# Fitting a minibinder to an ABC transporter's mixed surface

How can a small helical protein cover greasy side chains while satisfying the polar groups beside them? That is the problem posed by this site on an ABC transporter ATP-binding protein from Atopobiaceae. Its strands, loops and helices present aromatic and aliphatic residues alongside serines and arginines.

The target sequence, possibly one domain of the protein: MISVSAHGLCKSYKIGVRRNRRTVPVLRDIDMEIGQGEFVSIIGPSGSGKSTLLYCLSGLTKADSGDIKIAGNNLASLNKEALSRLRRRHVGFIFQSFCLIPSLNIFDNVSIQAQLSGIHPTHQYVEETLKHVGLSGRGSERVASLSGGEQQRVAIARALVADPDIIFADEPTGSLDAKSGSTILGLLSEYCSATSRTLLLVTHDLTAAALSDRAILIKDGRINAEKTHPTAKALFELMGEY

The starting 65-residue minibinder: MKEELKKEYEKDKKRYKELEKELAKFMENDDDDGDDSEEYSKVYDEWLQLKVKMEFIEELIEELQ

Every structure and binding outcome here is computed, not measured. Each step adds mutations to the best design so far, called the parent.

## Step 1: S to H at position 41, L to F at position 64

Q: In the binder's third helix, S41 meets target S46 and L64 meets target L116. What do rings do here?

A: Predicted binding is about the same, so the parent stays. H41 adds target G47 and F64 adds target I112, but the extra contact brings no evident benefit.

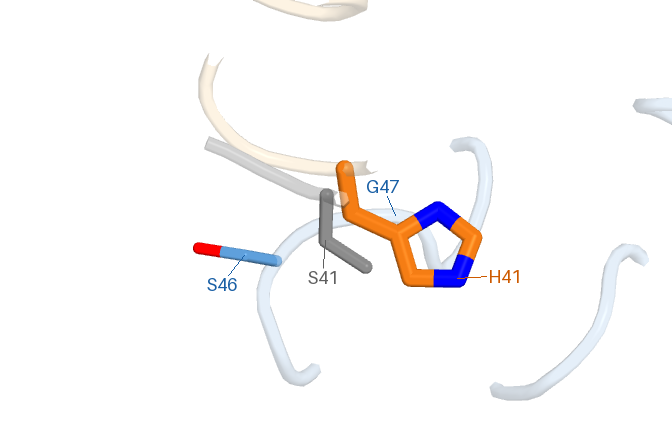
S to H at position 41 near target S46 and G47, with the old side chain gray, the new one orange and target residues blue. Throughout, dashed lines are the polar contacts of just the one model drawn; only those that persist from model to model count as bonds in the text.

## Step 2: E to H at position 4, Y to L at position 44

Q: The binder's first-helix E4 touches target P102 and hydrogen-bonds to target S103. Its third-helix Y44 rests on target Y13 and I15. How do the replacements fare?

A: The variant is a comparable predicted binder and is set aside. H4 touches S103 without hydrogen bonding, L44 only grazes I15, and binder L48 loses target Y55. Neither original side chain seems indispensable.

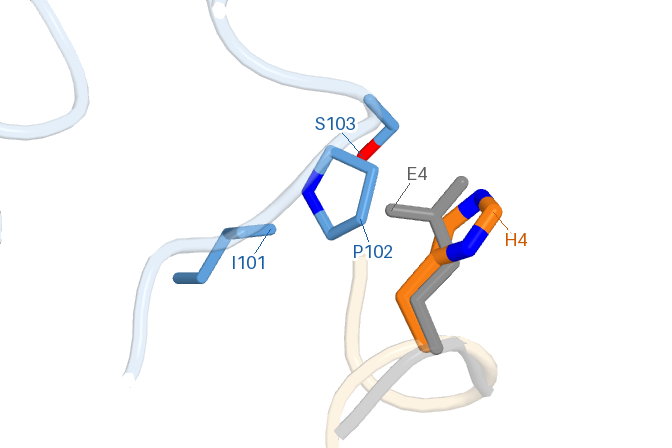
E to H at position 4, beside target I101, P102 and S103.

## Step 3: L to I at position 5

Q: Binder L5, in the first helix, leans on target I101. Does its branching matter?

A: Predicted binding hardly moves, and the parent remains. I5 keeps the contact, probably because it offers a similar amount of hydrocarbon.

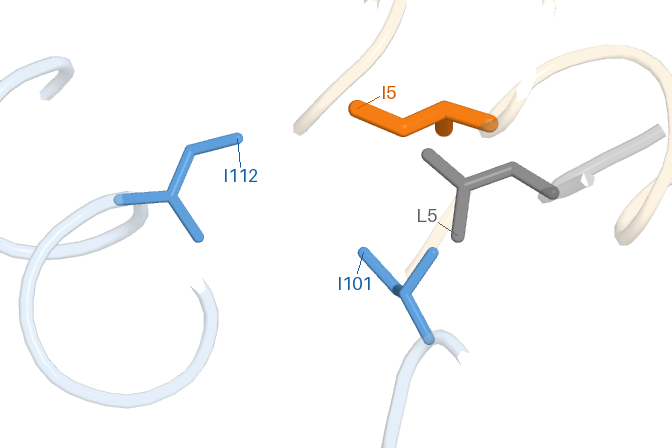
L to I at position 5, near target I101 and I112.

## Step 4: Q to S at position 49

Q: Midway along the binder's third helix, Q49 hydrogen-bonds to target Q96. What follows from shortening it?

A: The result is an equivalent predicted binder, which is not kept. S49 loses the bond and just brushes target Y55 and S97, suggesting that the bond contributes little.

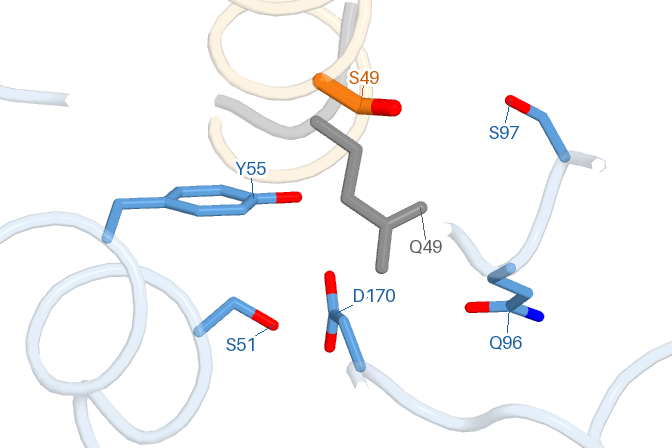
Q to S at position 49, with target Y55, Q96 and S97.

## Step 5: Y to V at position 40, D to E at position 45, E to D at position 55

Q: These third-helix binder residues only skim the target: Y40 at V24, D45 at S46 and G47, and E55 at L60. What happens when all three change?

A: This is a poorer predicted binder, and it is dropped. It cannot be placed reliably on the target. Valine and aspartate favor helices less than the residues they replace, but the contacts leave the cause open.

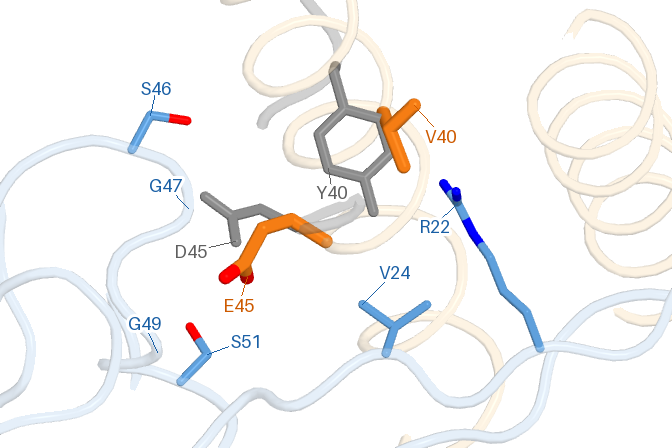
D to E at position 45 and Y to V at position 40, near target V24, S46 and G47.

## Step 6: L to P at position 60

Q: Binder L60, late in the third helix, sits against target Q113. What does proline do?

A: The variant is neither a better nor a poorer predicted binder, so the parent stands. The pose shifts, and P60 meets target L116. Binder L5, Q49 and I57 gain contacts, perhaps offsetting losses that include binder E59's salt bridge to target R87.

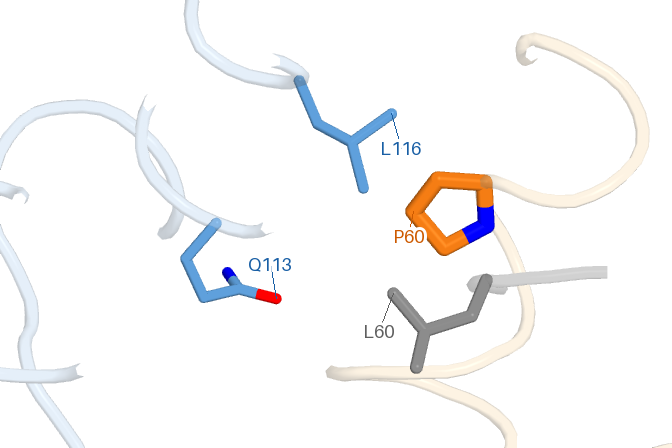
L to P at position 60, beside target Q113 and L116.

## Step 7: E to R at position 4, L to W at position 23

Q: In the binder's first helix, E4 hydrogen-bonds to target S103 and L23 touches target I15. How do reversed charge and added bulk compare?

A: Predicted binding stays level, and neither mutation is retained. R4 touches S103 without hydrogen bonding, while W23 still meets I15. Both positions appear to have room for larger residues.

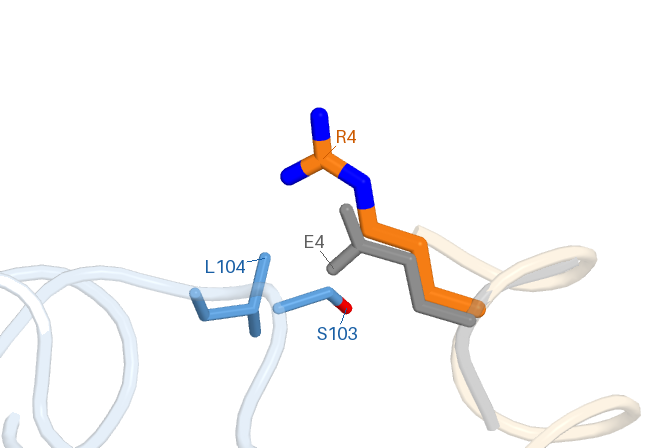
E to R at position 4 near target S103 and L104, with the old binder overlaid on the new pose.

## Step 8: L to T at position 48, E to Q at position 55, E to A at position 63

Q: Along the binder's third helix, L48 contacts target Y13, T52 and Y55, and E55 grazes target L60. Binder E63 pairs with target R88 and touches target L116. What comes of this trio?

A: A better predicted binder emerges and becomes the parent. T48 keeps only Y13, Q55 settles against target L60, and A63 keeps L116 without the salt bridge. Binder Y44, K51 and F56 gain target V26, Y13 and R158, respectively. Less bulk and charge may let the helix sit more snugly, though no mutation can be credited alone.

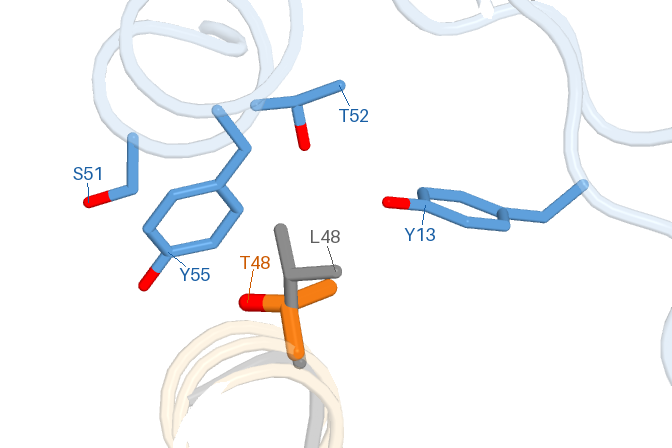
L to T at position 48, near target Y13, T52 and Y55.

## Step 9: E to D at position 59

Q: Binder E59, in the third helix, forms a salt bridge with target R87. What difference does one less methylene make?

A: It makes a far better predicted binder, the new parent. D59 keeps the bridge, nestles against target S84 and R88, hydrogen-bonds to S84 and makes a backbone hydrogen bond with R88. Binder Q55 gains target R87 and binder V52 gains target L60, while the binder's first helix trades some contacts. The shorter acid likely lets these helices approach closely while preserving the charge pairing.

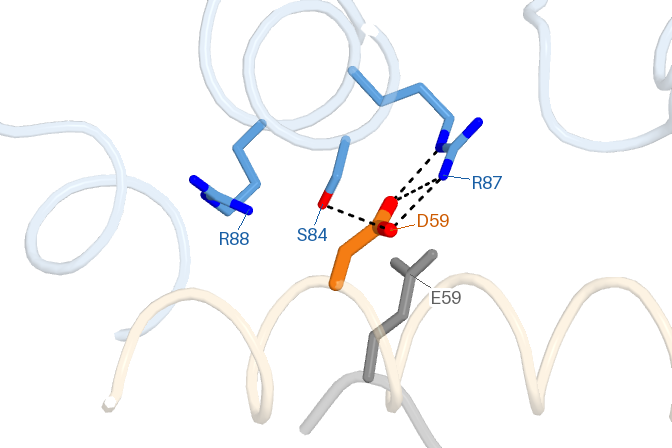
E to D at position 59, among target S84, R87 and R88.

## Step 10: Q to S at position 55, E to Y at position 62, L to K at position 64

Q: Toward the binder's C-terminus, Q55 touches target L60 and R87, E62 hydrogen-bonds to target S84, and L64 covers target L116. How does the new combination do?

A: It is rejected as a far poorer predicted binder. S55 scarcely reaches target L60, Y62 finds no consistent partner, and K64 only grazes target R88. Binder D59 also loses its packing against R88. Thinner packing and added positive charge near the arginines could both contribute.

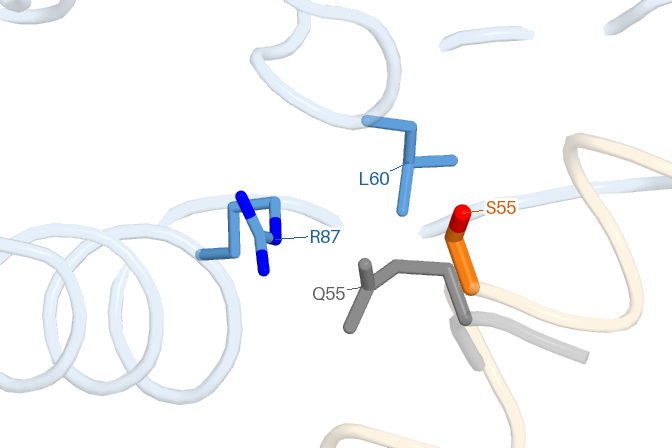
Q to S at position 55, with target L60 and R87.

## Step 11: E to S at position 4, L to N at position 5

Q: Binder E4 hydrogen-bonds to target S103, and its neighbor L5 contacts target I101. What is the effect of small polar replacements?

A: The pair gives a much poorer predicted binder and is discarded. No dependable pose emerges. Because position 4 tolerates other residues, suspicion falls on asparagine facing the greasy I101, although both replacements could weaken the helix.

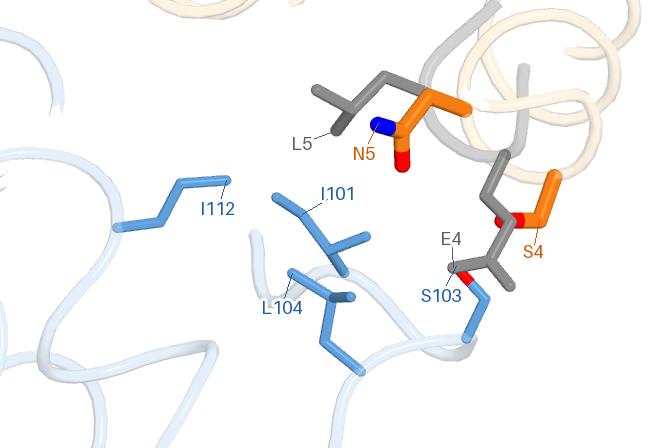
L to N at position 5 and E to S at position 4 near target I101 and S103, with the variant overlaid on the parent's pose.

## Step 12: L to M at position 5, D to K at position 59, E to D at position 62

Q: Binder L5 meets target I101, binder D59 engages target S84, R87 and R88, and binder E62 bonds to S84. Where do these mutations lead?

A: They lead to a far poorer predicted binder with no trustworthy pose, so the parent stays. Repulsion between K59 and the target arginines is a plausible cause, but the other mutations may share responsibility.

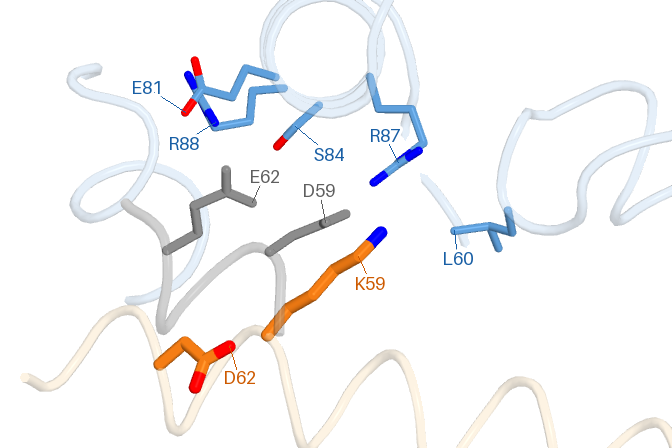
D to K at position 59 and E to D at position 62, near target S84, R87 and R88.

## Step 13: E to M at position 4, V to L at position 52, D to A at position 59

Q: Binder E4 bonds to target S103, and binder V52 fits against target Y55, L60 and F95. Binder D59 pairs with target R87. How does a more hydrophobic set compare?

A: This variant is a much poorer predicted binder and is left behind. M4 touches S103 and target L104, and L52 keeps valine's partners. A59 loses the polar bonds and hardly reaches target S84 and R88, while binder L23 and W47 lose target I15 and Y13. Removing the acid probably matters, though leucine's bulk may too.

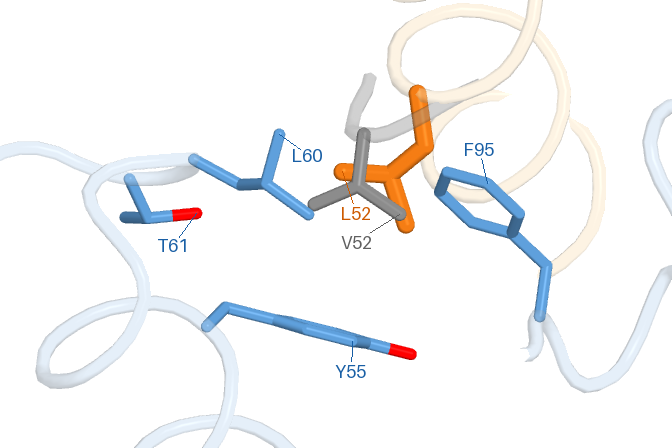
V to L at position 52, against target Y55, L60 and F95.

## Step 14: S to K at position 41, Y to F at position 44

Q: Binder S41 now has no stable target partner, while binder Y44 lies on target Y13 and I15. What do a new charge and one less hydroxyl bring?

A: Together they make a better predicted binder, which becomes the parent. K41 just brushes target S46, and F44 keeps tyrosine's partners. Binder Q49 gains a hydrogen bond to target S97, and binder K53 reaches target F95. Phenylalanine may suit this nonpolar patch, but the contacts do not separate the mutations' effects.

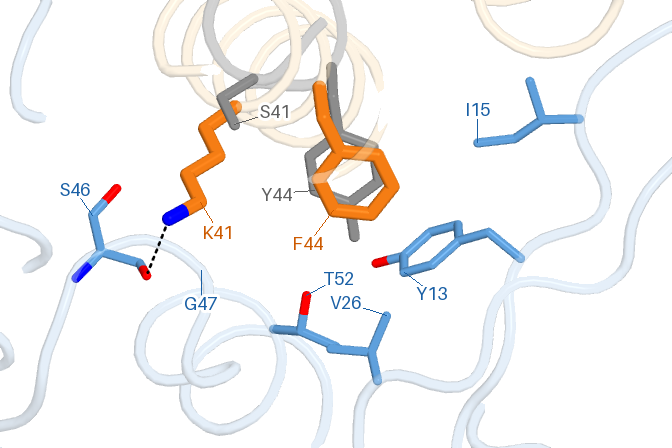
Y to F at position 44 and S to K at position 41, near target Y13, I15 and S46.

## Step 15: E to A at position 8, K to I at position 53

Q: The binder's first-helix E8 touches target P102. Its third-helix K53 lies on target F95 and C99 and hydrogen-bonds to target S97. What happens without their charges?

A: The variant is a similar predicted binder, so the parent is kept. A8 only skims target I101 and P102. I53 retains F95 and C99 without the hydrogen bond, hinting that lysine's hydrocarbon stem does the useful work.

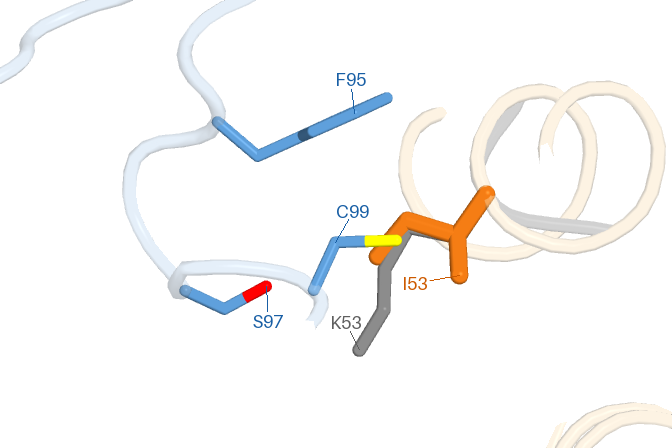
K to I at position 53, beside target F95, S97 and C99.

## What this target wants

The best design combines steps 8, 9 and 14 and is a far better predicted binder than the start.

Its sequence: MKEELKKEYEKDKKRYKELEKELAKFMENDDDDGDDSEEYKKVFDEWTQLKVKMQFIEDLIEALQ

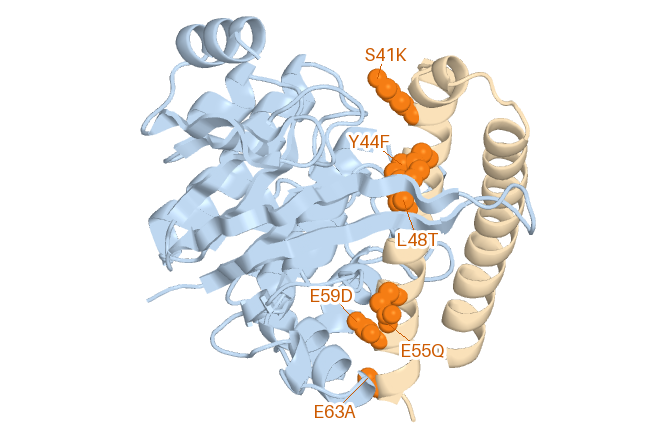
The final complex, with the target pale blue, the binder pale orange and side chains that differ from the start as orange spheres.

The predictions favor a third helix that combines nonpolar packing with a precisely placed acid. The clearest preference is aspartate at binder position 59, facing target S84, R87 and R88. Nearby, the best design has neutral Q55 against target L60 and R87, and E62 bonded to S84.

Elsewhere, the modelled interface relies largely on nonpolar side chains. Binder F44 and W47 cover target Y13 and I15, with the small T48 alongside. Binder V52 and F56 meet target F95, binder A63 and L64 meet target L116, and leucine or isoleucine at binder position 5 suits target I101. Positions 4, 23, 49 and 53 appear more forgiving.

The predictions argue against losing or reversing the charge at 59, shortening 55 or 62, and placing polar residues at 5 or 64, although each of these warnings comes from combined mutations.